Biochemist: How does a binder cover greasy side chains without stranding the charged groups beside them, which need water or a polar partner? That is the problem on this ketosteroid isomerase-like protein from Actinomycetes. Our binder is a nanobody, with both chains numbered sequentially.

The target sequence is: MDAPTAIRKICDAWIAGDNSRIAELFAEDGIFVDPLHERTLTGPADILTTNQPGVDALTEVTIELHHLLGTGDLALAEGRMSAKIVANGALMDFEFAMVAETRDGLISRLTEYFDTAPLH

The starting nanobody is: QVQLQESGGGLVQAGGSLRLSCAASGRYFDSYIFGWFRQAPGKEREFVAAISPAGSRTKYVDSVKGRFTISRDNSKNTVYLEMNSLKPEDTAVYYCGAELYFVSNVDNENYVLYWGQGTQVTVSS

Computed backbone of the complex, before any changes:
Amino acid sequence: MDAPTAIRKICDAWIAGDNSRIAELFAEDGIFVDPLHERTLTGPADILTTNQPGVDALTEVTIELHHLLGTGDLALAEGRMSAKIVANGALMDFEFAMVAETRDGLISRLTEYFDTAPLH
Amino acid sequence: QVQLQESGGGLVQAGGSLRLSCAASGRYFDSYIFGWFRQAPGKEREFVAAISPAGSRTKYVDSVKGRFTISRDNSKNTVYLEMNSLKPEDTAVYYCGAELYFVSNVDNENYVLYWGQGTQVTVSS
Repeated sequence: MDAPTAIRKICDAWIAGDNSRIAELFAEDGIFVDPLHERTLTGPADILTTNQPGVDALTEVTIELHHLLGTGDLALAEGRMSAKIVANGALMDFEFAMVAETRDGLISRLTEYFDTAPLH
Repeated sequence: QVQLQESGGGLVQAGGSLRLSCAASGRYFDSYIFGWFRQAPGKEREFVAAISPAGSRTKYVDSVKGRFTISRDNSKNTVYLEMNSLKPEDTAVYYCGAELYFVSNVDNENYVLYWGQGTQVTVSS
């Protein structure tokens, strides 16, 4: 699995609401980085535990990739995500970017950035 | 799936201090952003403060900055709001809320998944 394919599989797993599919894409020492919240998750178990509430809270997830650039072990994407919050029906709609690095067919590093300014 | 209970409210004179607590029960405490919101009589509920899952980042509404401190103790599943230099305009019902960890619009109450019942803070002159 190369880095562009890893990004598409991450998106497909979010659309499916399947956090196990997200977690299993990572190497045991792979990191999931969220610079905005100063949070780094390490390995499939940490991702599975920490990411589950976010996956559980959303339904009707759609992702549109505007750009997916890169080849081999490094890729960048930007896109737009829309989802419905299960608890109250509120809509989430935001732009994002992600950078993926792969090693030996698994994600070694995934960094996500979110744009929240247009939704004030 | 998460239940939140605020405590520590009460009557205090202007210039005084209070510490609010929000005890959480349920799963995934370490995965939530927590926020404090408040609602004065006849007003809309407003954002007060928020804290990241690891506790390393905080956000405050301008009117409380420098007077209020949000913190969390993940070993006790509890969030705190230390309120100093209290003013009559701080009088409100204070609510604790659990928010999605990946939402950067922490001041938007529509992203709050679970609310507490609220605790009354009354600041007399």

Structural biologist: Every structure and binding outcome here comes from computational prediction, not from measurement. The starting nanobody has no reliable placement on the target.

Biochemist: What does L100S/Y111K do in CDR3?

Structural biologist: It ranks worse than the start. Two large, mostly nonpolar side chains become polar, but neither design settles convincingly on the target, so contacts cannot explain the drop. The start remains the current lead.

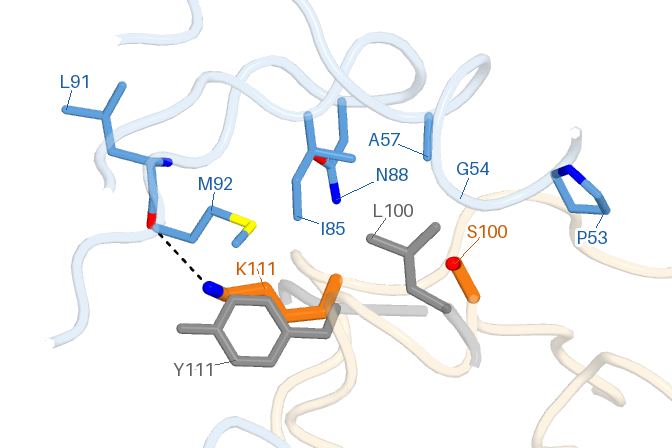
Binder mutations L100S/Y111K near target Pro53, Ala57, Ile85 and Met92, with old side chains gray, new ones orange and target residues blue. In every panel, a dashed line is a polar contact in that particular model; the description keeps to bonds found in a majority of the models.

Biochemist: And Y101N, in the same loop?

Structural biologist: It outperforms the start by a wide margin in silico and becomes the current lead. The nanobody now has a defined placement, with its Asn101 hydrogen bonding to target Arg39 and the backbone of target Thr50. A small amide probably suits this polar spot better than a bulky ring.

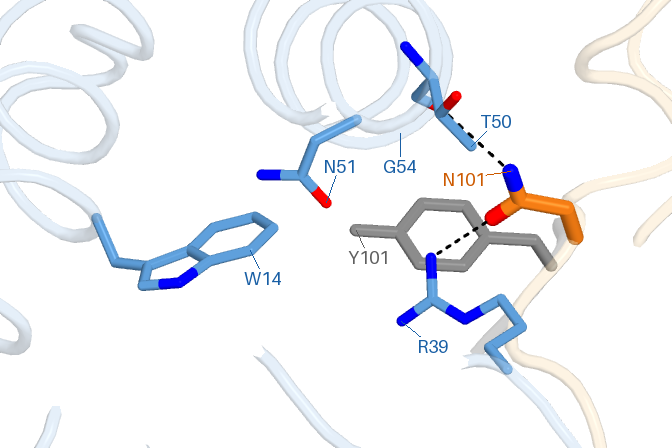
Binder mutation Y101N with target Trp14, Arg39, Thr50 and Asn51.

Biochemist: What about Y32M/L113A?

Structural biologist: That is a far poorer predicted binder. In the current lead, CDR1 Tyr32 rests against target Pro53 and CDR3 Leu113 against target Ala57. The variant has no dependable placement, suggesting that at least one of these nonpolar contacts helps seat the nanobody.

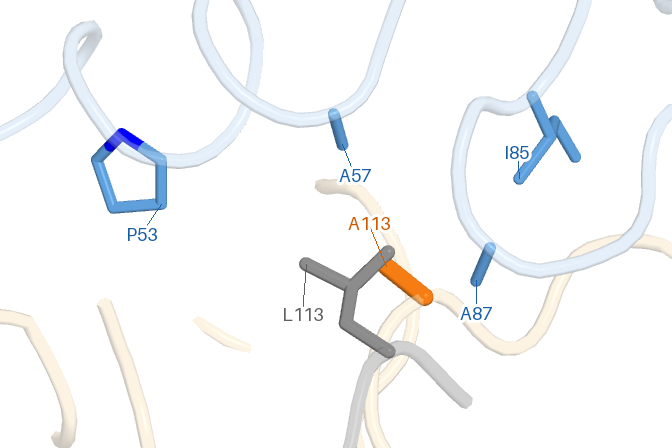
Binder mutation L113A with target Pro53, Ala57, Ile85 and Ala87.

Biochemist: How does N105F/Y111E fare in CDR3?

Structural biologist: It ranks far worse, and the placement again becomes uncertain. Before mutation, binder Asn105 touches target Ala117, while binder Tyr111 lies against target Ile85, Met92 and Thr116 and bonds to that threonine's backbone. A carboxylate plausibly suits this greasy patch poorly, though the phenylalanine may also contribute.

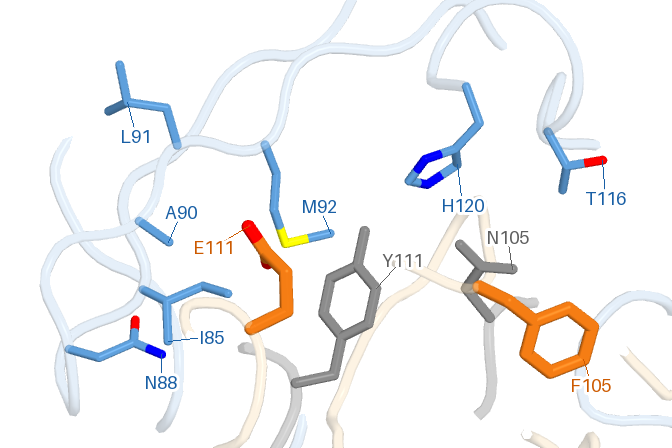
Binder mutations N105F/Y111E with target Ile85, Met92, Thr116 and His120.

Biochemist: What happens with S52L/N101R?

Structural biologist: It is a better predicted binder, and both mutations carry forward. CDR2 Ser52 has no steady partner, whereas leucine reaches target Leu36, His37 and Leu119. Binder Arg101 trades the asparagine's contacts for new ones on the target: packing against Phe32 and His37, hydrogen bonds with His37 and Asn51, and a salt bridge to Glu112. These gains may outweigh the nearby positive charge of target Arg39. The whole nanobody also shifts, and neither mutation can take sole credit.

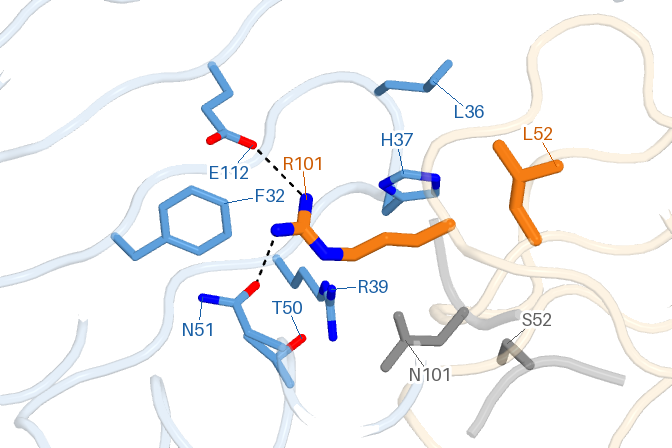
Binder mutations S52L/N101R with target Phe32, Leu36, His37, Arg39, Asn51 and Glu112.

Biochemist: And A54N/S56Y in CDR2?

Structural biologist: It underperforms the current lead in silico. Binder Ala54 touches target Glu38, while its replacement bonds to the backbone of target His37. Binder Ser56 hydrogen bonds to that glutamate, but tyrosine only grazes it. Losing this bond, along with CDR2 packing against target Leu36, may cost more than the asparagine returns.

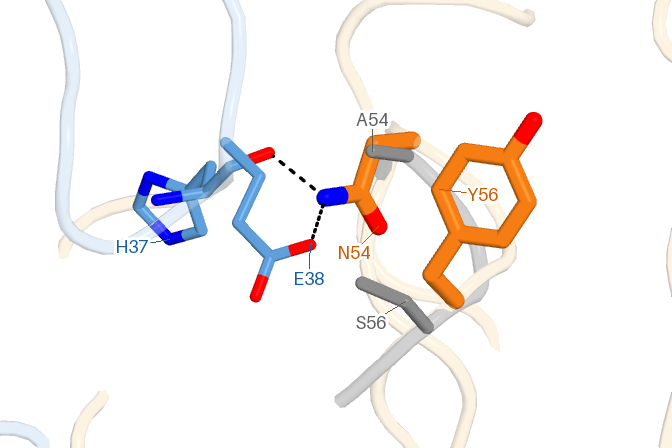
Binder mutations A54N/S56Y with target His37 and Glu38.

Biochemist: What comes of K59W/L100F?

Structural biologist: A much poorer predicted binder. CDR2 Lys59 bonds to the backbone of target Pro118 and leans on that residue and Leu119; tryptophan finds no lasting contact. CDR3 Leu100 covers target Pro53, Gly54, Ala57 and Leu58, while phenylalanine keeps only the proline and glycine. The rigid rings seem to fit less well despite their size.

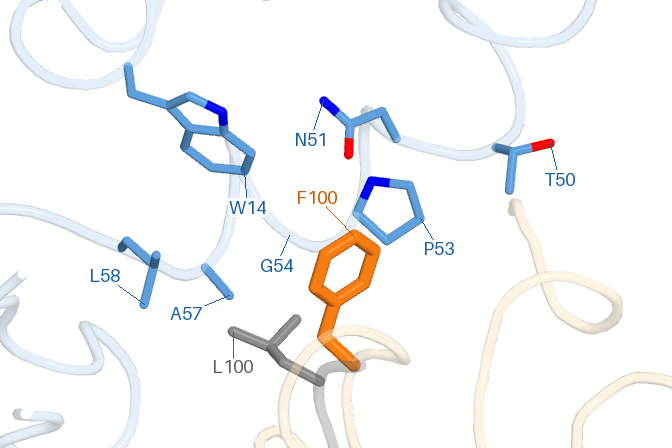
Binder mutation L100F with target Pro53, Gly54, Ala57 and Leu58.

Biochemist: What about S104T alone?

Structural biologist: It ranks about level, so the current lead stays. Either side chain at this CDR3 position touches target Pro118, and the added methyl finds no new partner. Elsewhere, binder Tyr111 loses touch with target Ile85.

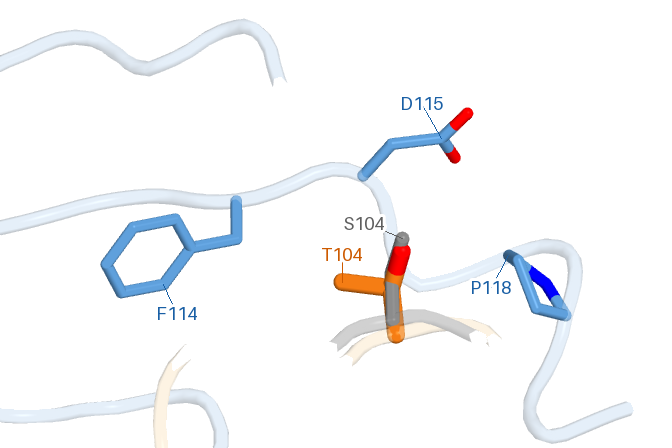
Binder mutation S104T with target Phe114, Asp115 and Pro118.

Biochemist: How does Y28L/N105R compare?

Structural biologist: It underperforms heavily in silico. CDR1 Tyr28 spans Thr49, Gln52 and Pro53 on a target helix, whereas leucine meets Thr50 and Pro53. Binder residue 105 only brushes target Pro118 either way. Binder Tyr32 and Arg57 also lose contacts, so the disturbance appears to spread.

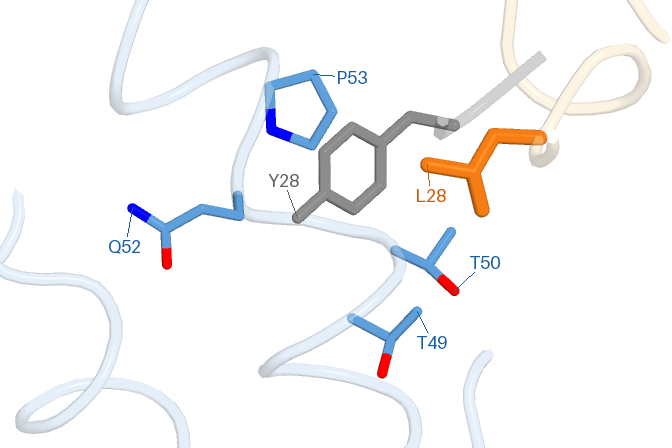
Binder mutation Y28L with target Thr49, Thr50, Gln52 and Pro53.

Biochemist: And Y28L/R57M?

Structural biologist: This variant ranks far worse too. Binder Leu28 behaves as before. CDR2 Arg57 forms a salt bridge with target Glu38 and bonds to the backbone of target Leu36; neutral methionine does neither and moves to target Leu119 and His120. The shared Y28L is a suspect in both declines, but it is never tested alone.

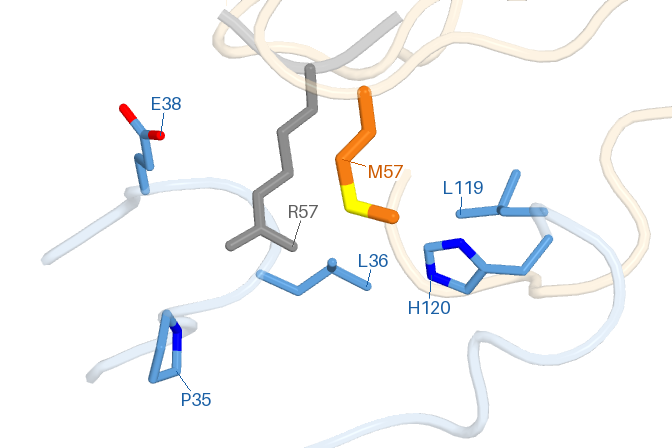
Binder mutation R57M with target Leu36, Glu38, Leu119 and His120.

Biochemist: What does P53L/N110R do?

Structural biologist: It outperforms the current lead in silico and replaces it. In CDR2, the binder's own Pro53 touches target His37. Leucine keeps that contact and adds a hydrogen bond through its backbone, perhaps because it has the amide hydrogen that proline lacks. CDR3 residue 110 bonds through its backbone to target Asn88 with either side chain. The contacts point toward the leucine without isolating it.

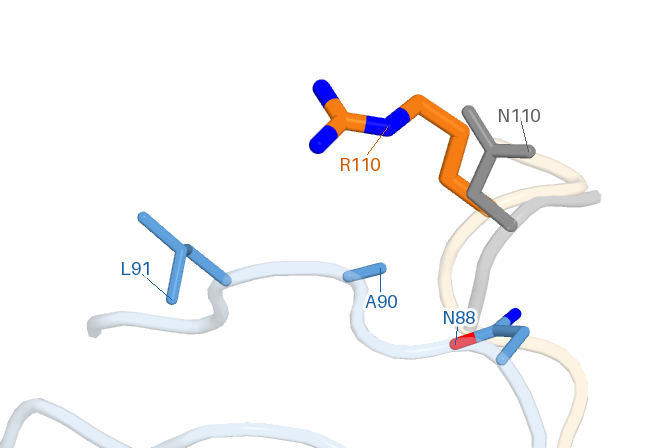
Binder mutation N110R with target Asn88, Ala90 and Leu91.

Biochemist: How about S31N/S104T/R110N?

Structural biologist: It ranks better and becomes the current lead. CDR1 Ser31 merely touches target Thr50 and Pro53, while the longer asparagine hydrogen bonds to target Arg39 and Thr50. Binder Thr104 keeps target Pro118 and now reaches Leu36 and Asp115, bonding to the aspartate's backbone. Since S104T alone changes little in an earlier design, any benefit may depend on its surroundings. Binder residue 110 returns to asparagine with its backbone bond intact.

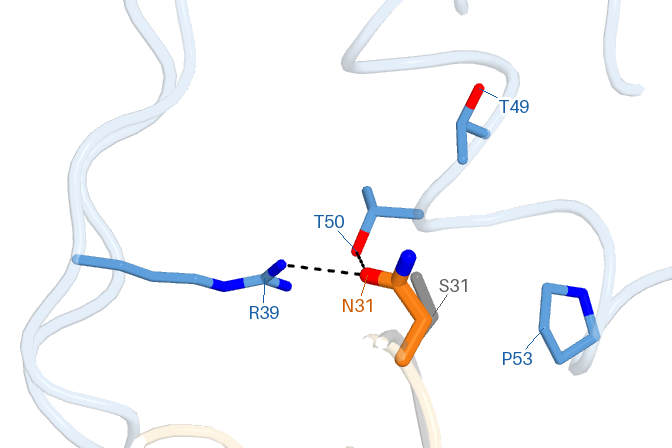
Binder mutation S31N with target Arg39, Thr49, Thr50 and Pro53.

Biochemist: What is the result of R101L/F102M in CDR3?

Structural biologist: It is a far poorer predicted binder. Binder Leu101 retains target His37 but loses Phe32, the Asn51 hydrogen bond and the Glu112 salt bridge. Binder Met102 still meets the phenylalanine's partners, target Trp14, Phe94 and Phe114, and adds Met92. The lost polar bonds are a likely cause, though ring-against-ring packing may matter too.

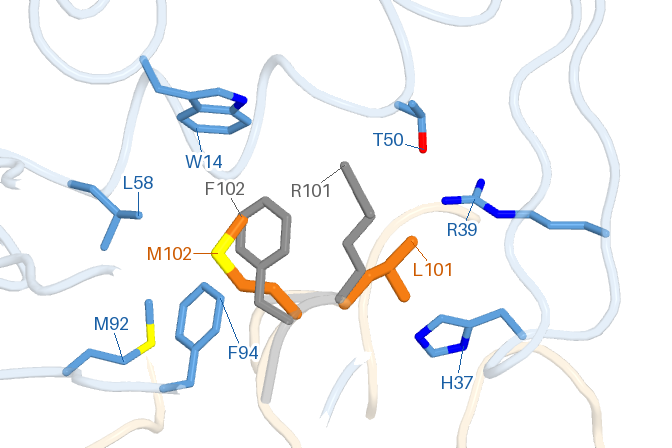
Binder mutations R101L/F102M with target Trp14, His37, Arg39, Met92 and Phe94.

Biochemist: And Y32I/N105T?

Structural biologist: It ranks much worse. Binder Ile32 loses the tyrosine's hold on target Pro53, and binder Thr105 only skims target Pro118, where asparagine sits snugly. CDR2 also loses hydrogen bonds to target Leu36 and His37. Aromatic rings stack well against proline, which may explain why both variants lacking binder Tyr32 suffer, although each carries another mutation.

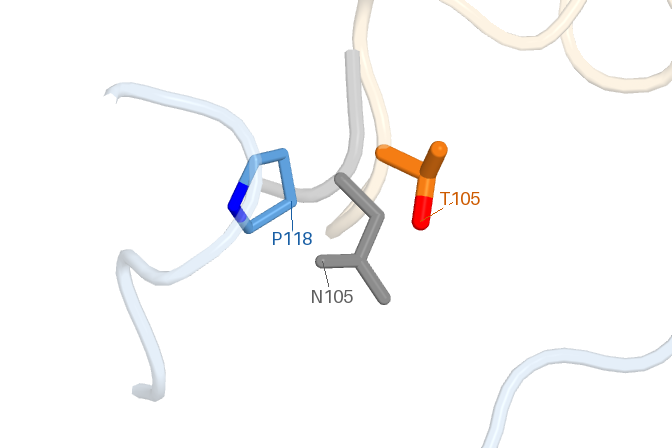
Binder mutation N105T with target Pro118.

Biochemist: What about L113Q?

Structural biologist: It underperforms sharply in silico. Binder Leu113 nestles against target Ala57 and Ile85, while glutamine hardly reaches them or Ala87, and some CDR1 contacts disappear too. This drop belongs to a single mutation, probably because those hydrocarbon side chains offer an amide nothing in exchange for its water.

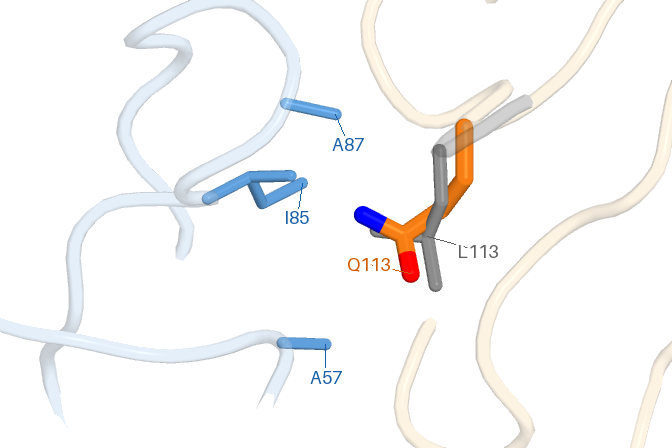
Binder mutation L113Q with target Ala57, Ile85 and Ala87.

Biochemist: Which design comes out best overall?

Structural biologist: The one carrying S31N/S52L/P53L/Y101R/S104T relative to the start. It ranks far better than the starting nanobody, and its interface is confidently predicted.

Its sequence is: QVQLQESGGGLVQAGGSLRLSCAASGRYFDNYIFGWFRQAPGKEREFVAAILLAGSRTKYVDSVKGRFTISRDNSKNTVYLEMNSLKPEDTAVYYCGAELRFVTNVDNENYVLYWGQGTQVTVSS

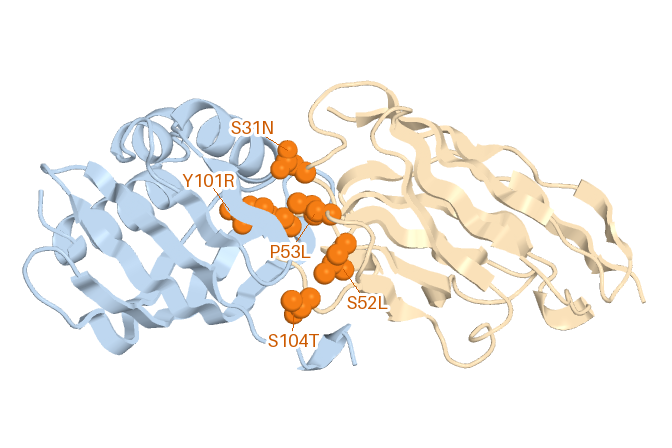
The whole final complex, with the target pale blue, the binder pale orange and side chains that differ from the start as orange spheres.

Biochemist: So what does this target want from a binder?

Structural biologist: The predictions favor a CDR3 with nonpolar contacts around a polar anchor. Binder Leu100 and Leu113 cover the target helix around Ala57, binder Phe102 meets the aromatic cluster, and binder Tyr111 covers target Ile85 and Met92. Binder position 101 prefers a polar, nonaromatic side chain, with arginine reaching target Glu112. Single mutations support the preferences at 101 and 113; the others rest on combined changes.

In CDR1, the favored residues are tyrosines at 28 and 32, against target Pro53, and a hydrogen-bonding asparagine at 31. In CDR2, they are leucines at 52 and 53 beside target His37, Ser56 and Arg57 facing target Glu38, and Lys59 reaching the backbone of target Pro118.

The predictions argue against a polar residue at binder position 113 and, less directly, against charge at 111 or large rings at 56, 59 and 100. An extra salt bridge is no guarantee, since binder Arg101 gains one with target Asp34 in several far poorer predicted binders. They favor keeping the nonpolar patches closely covered while giving polar groups a partner.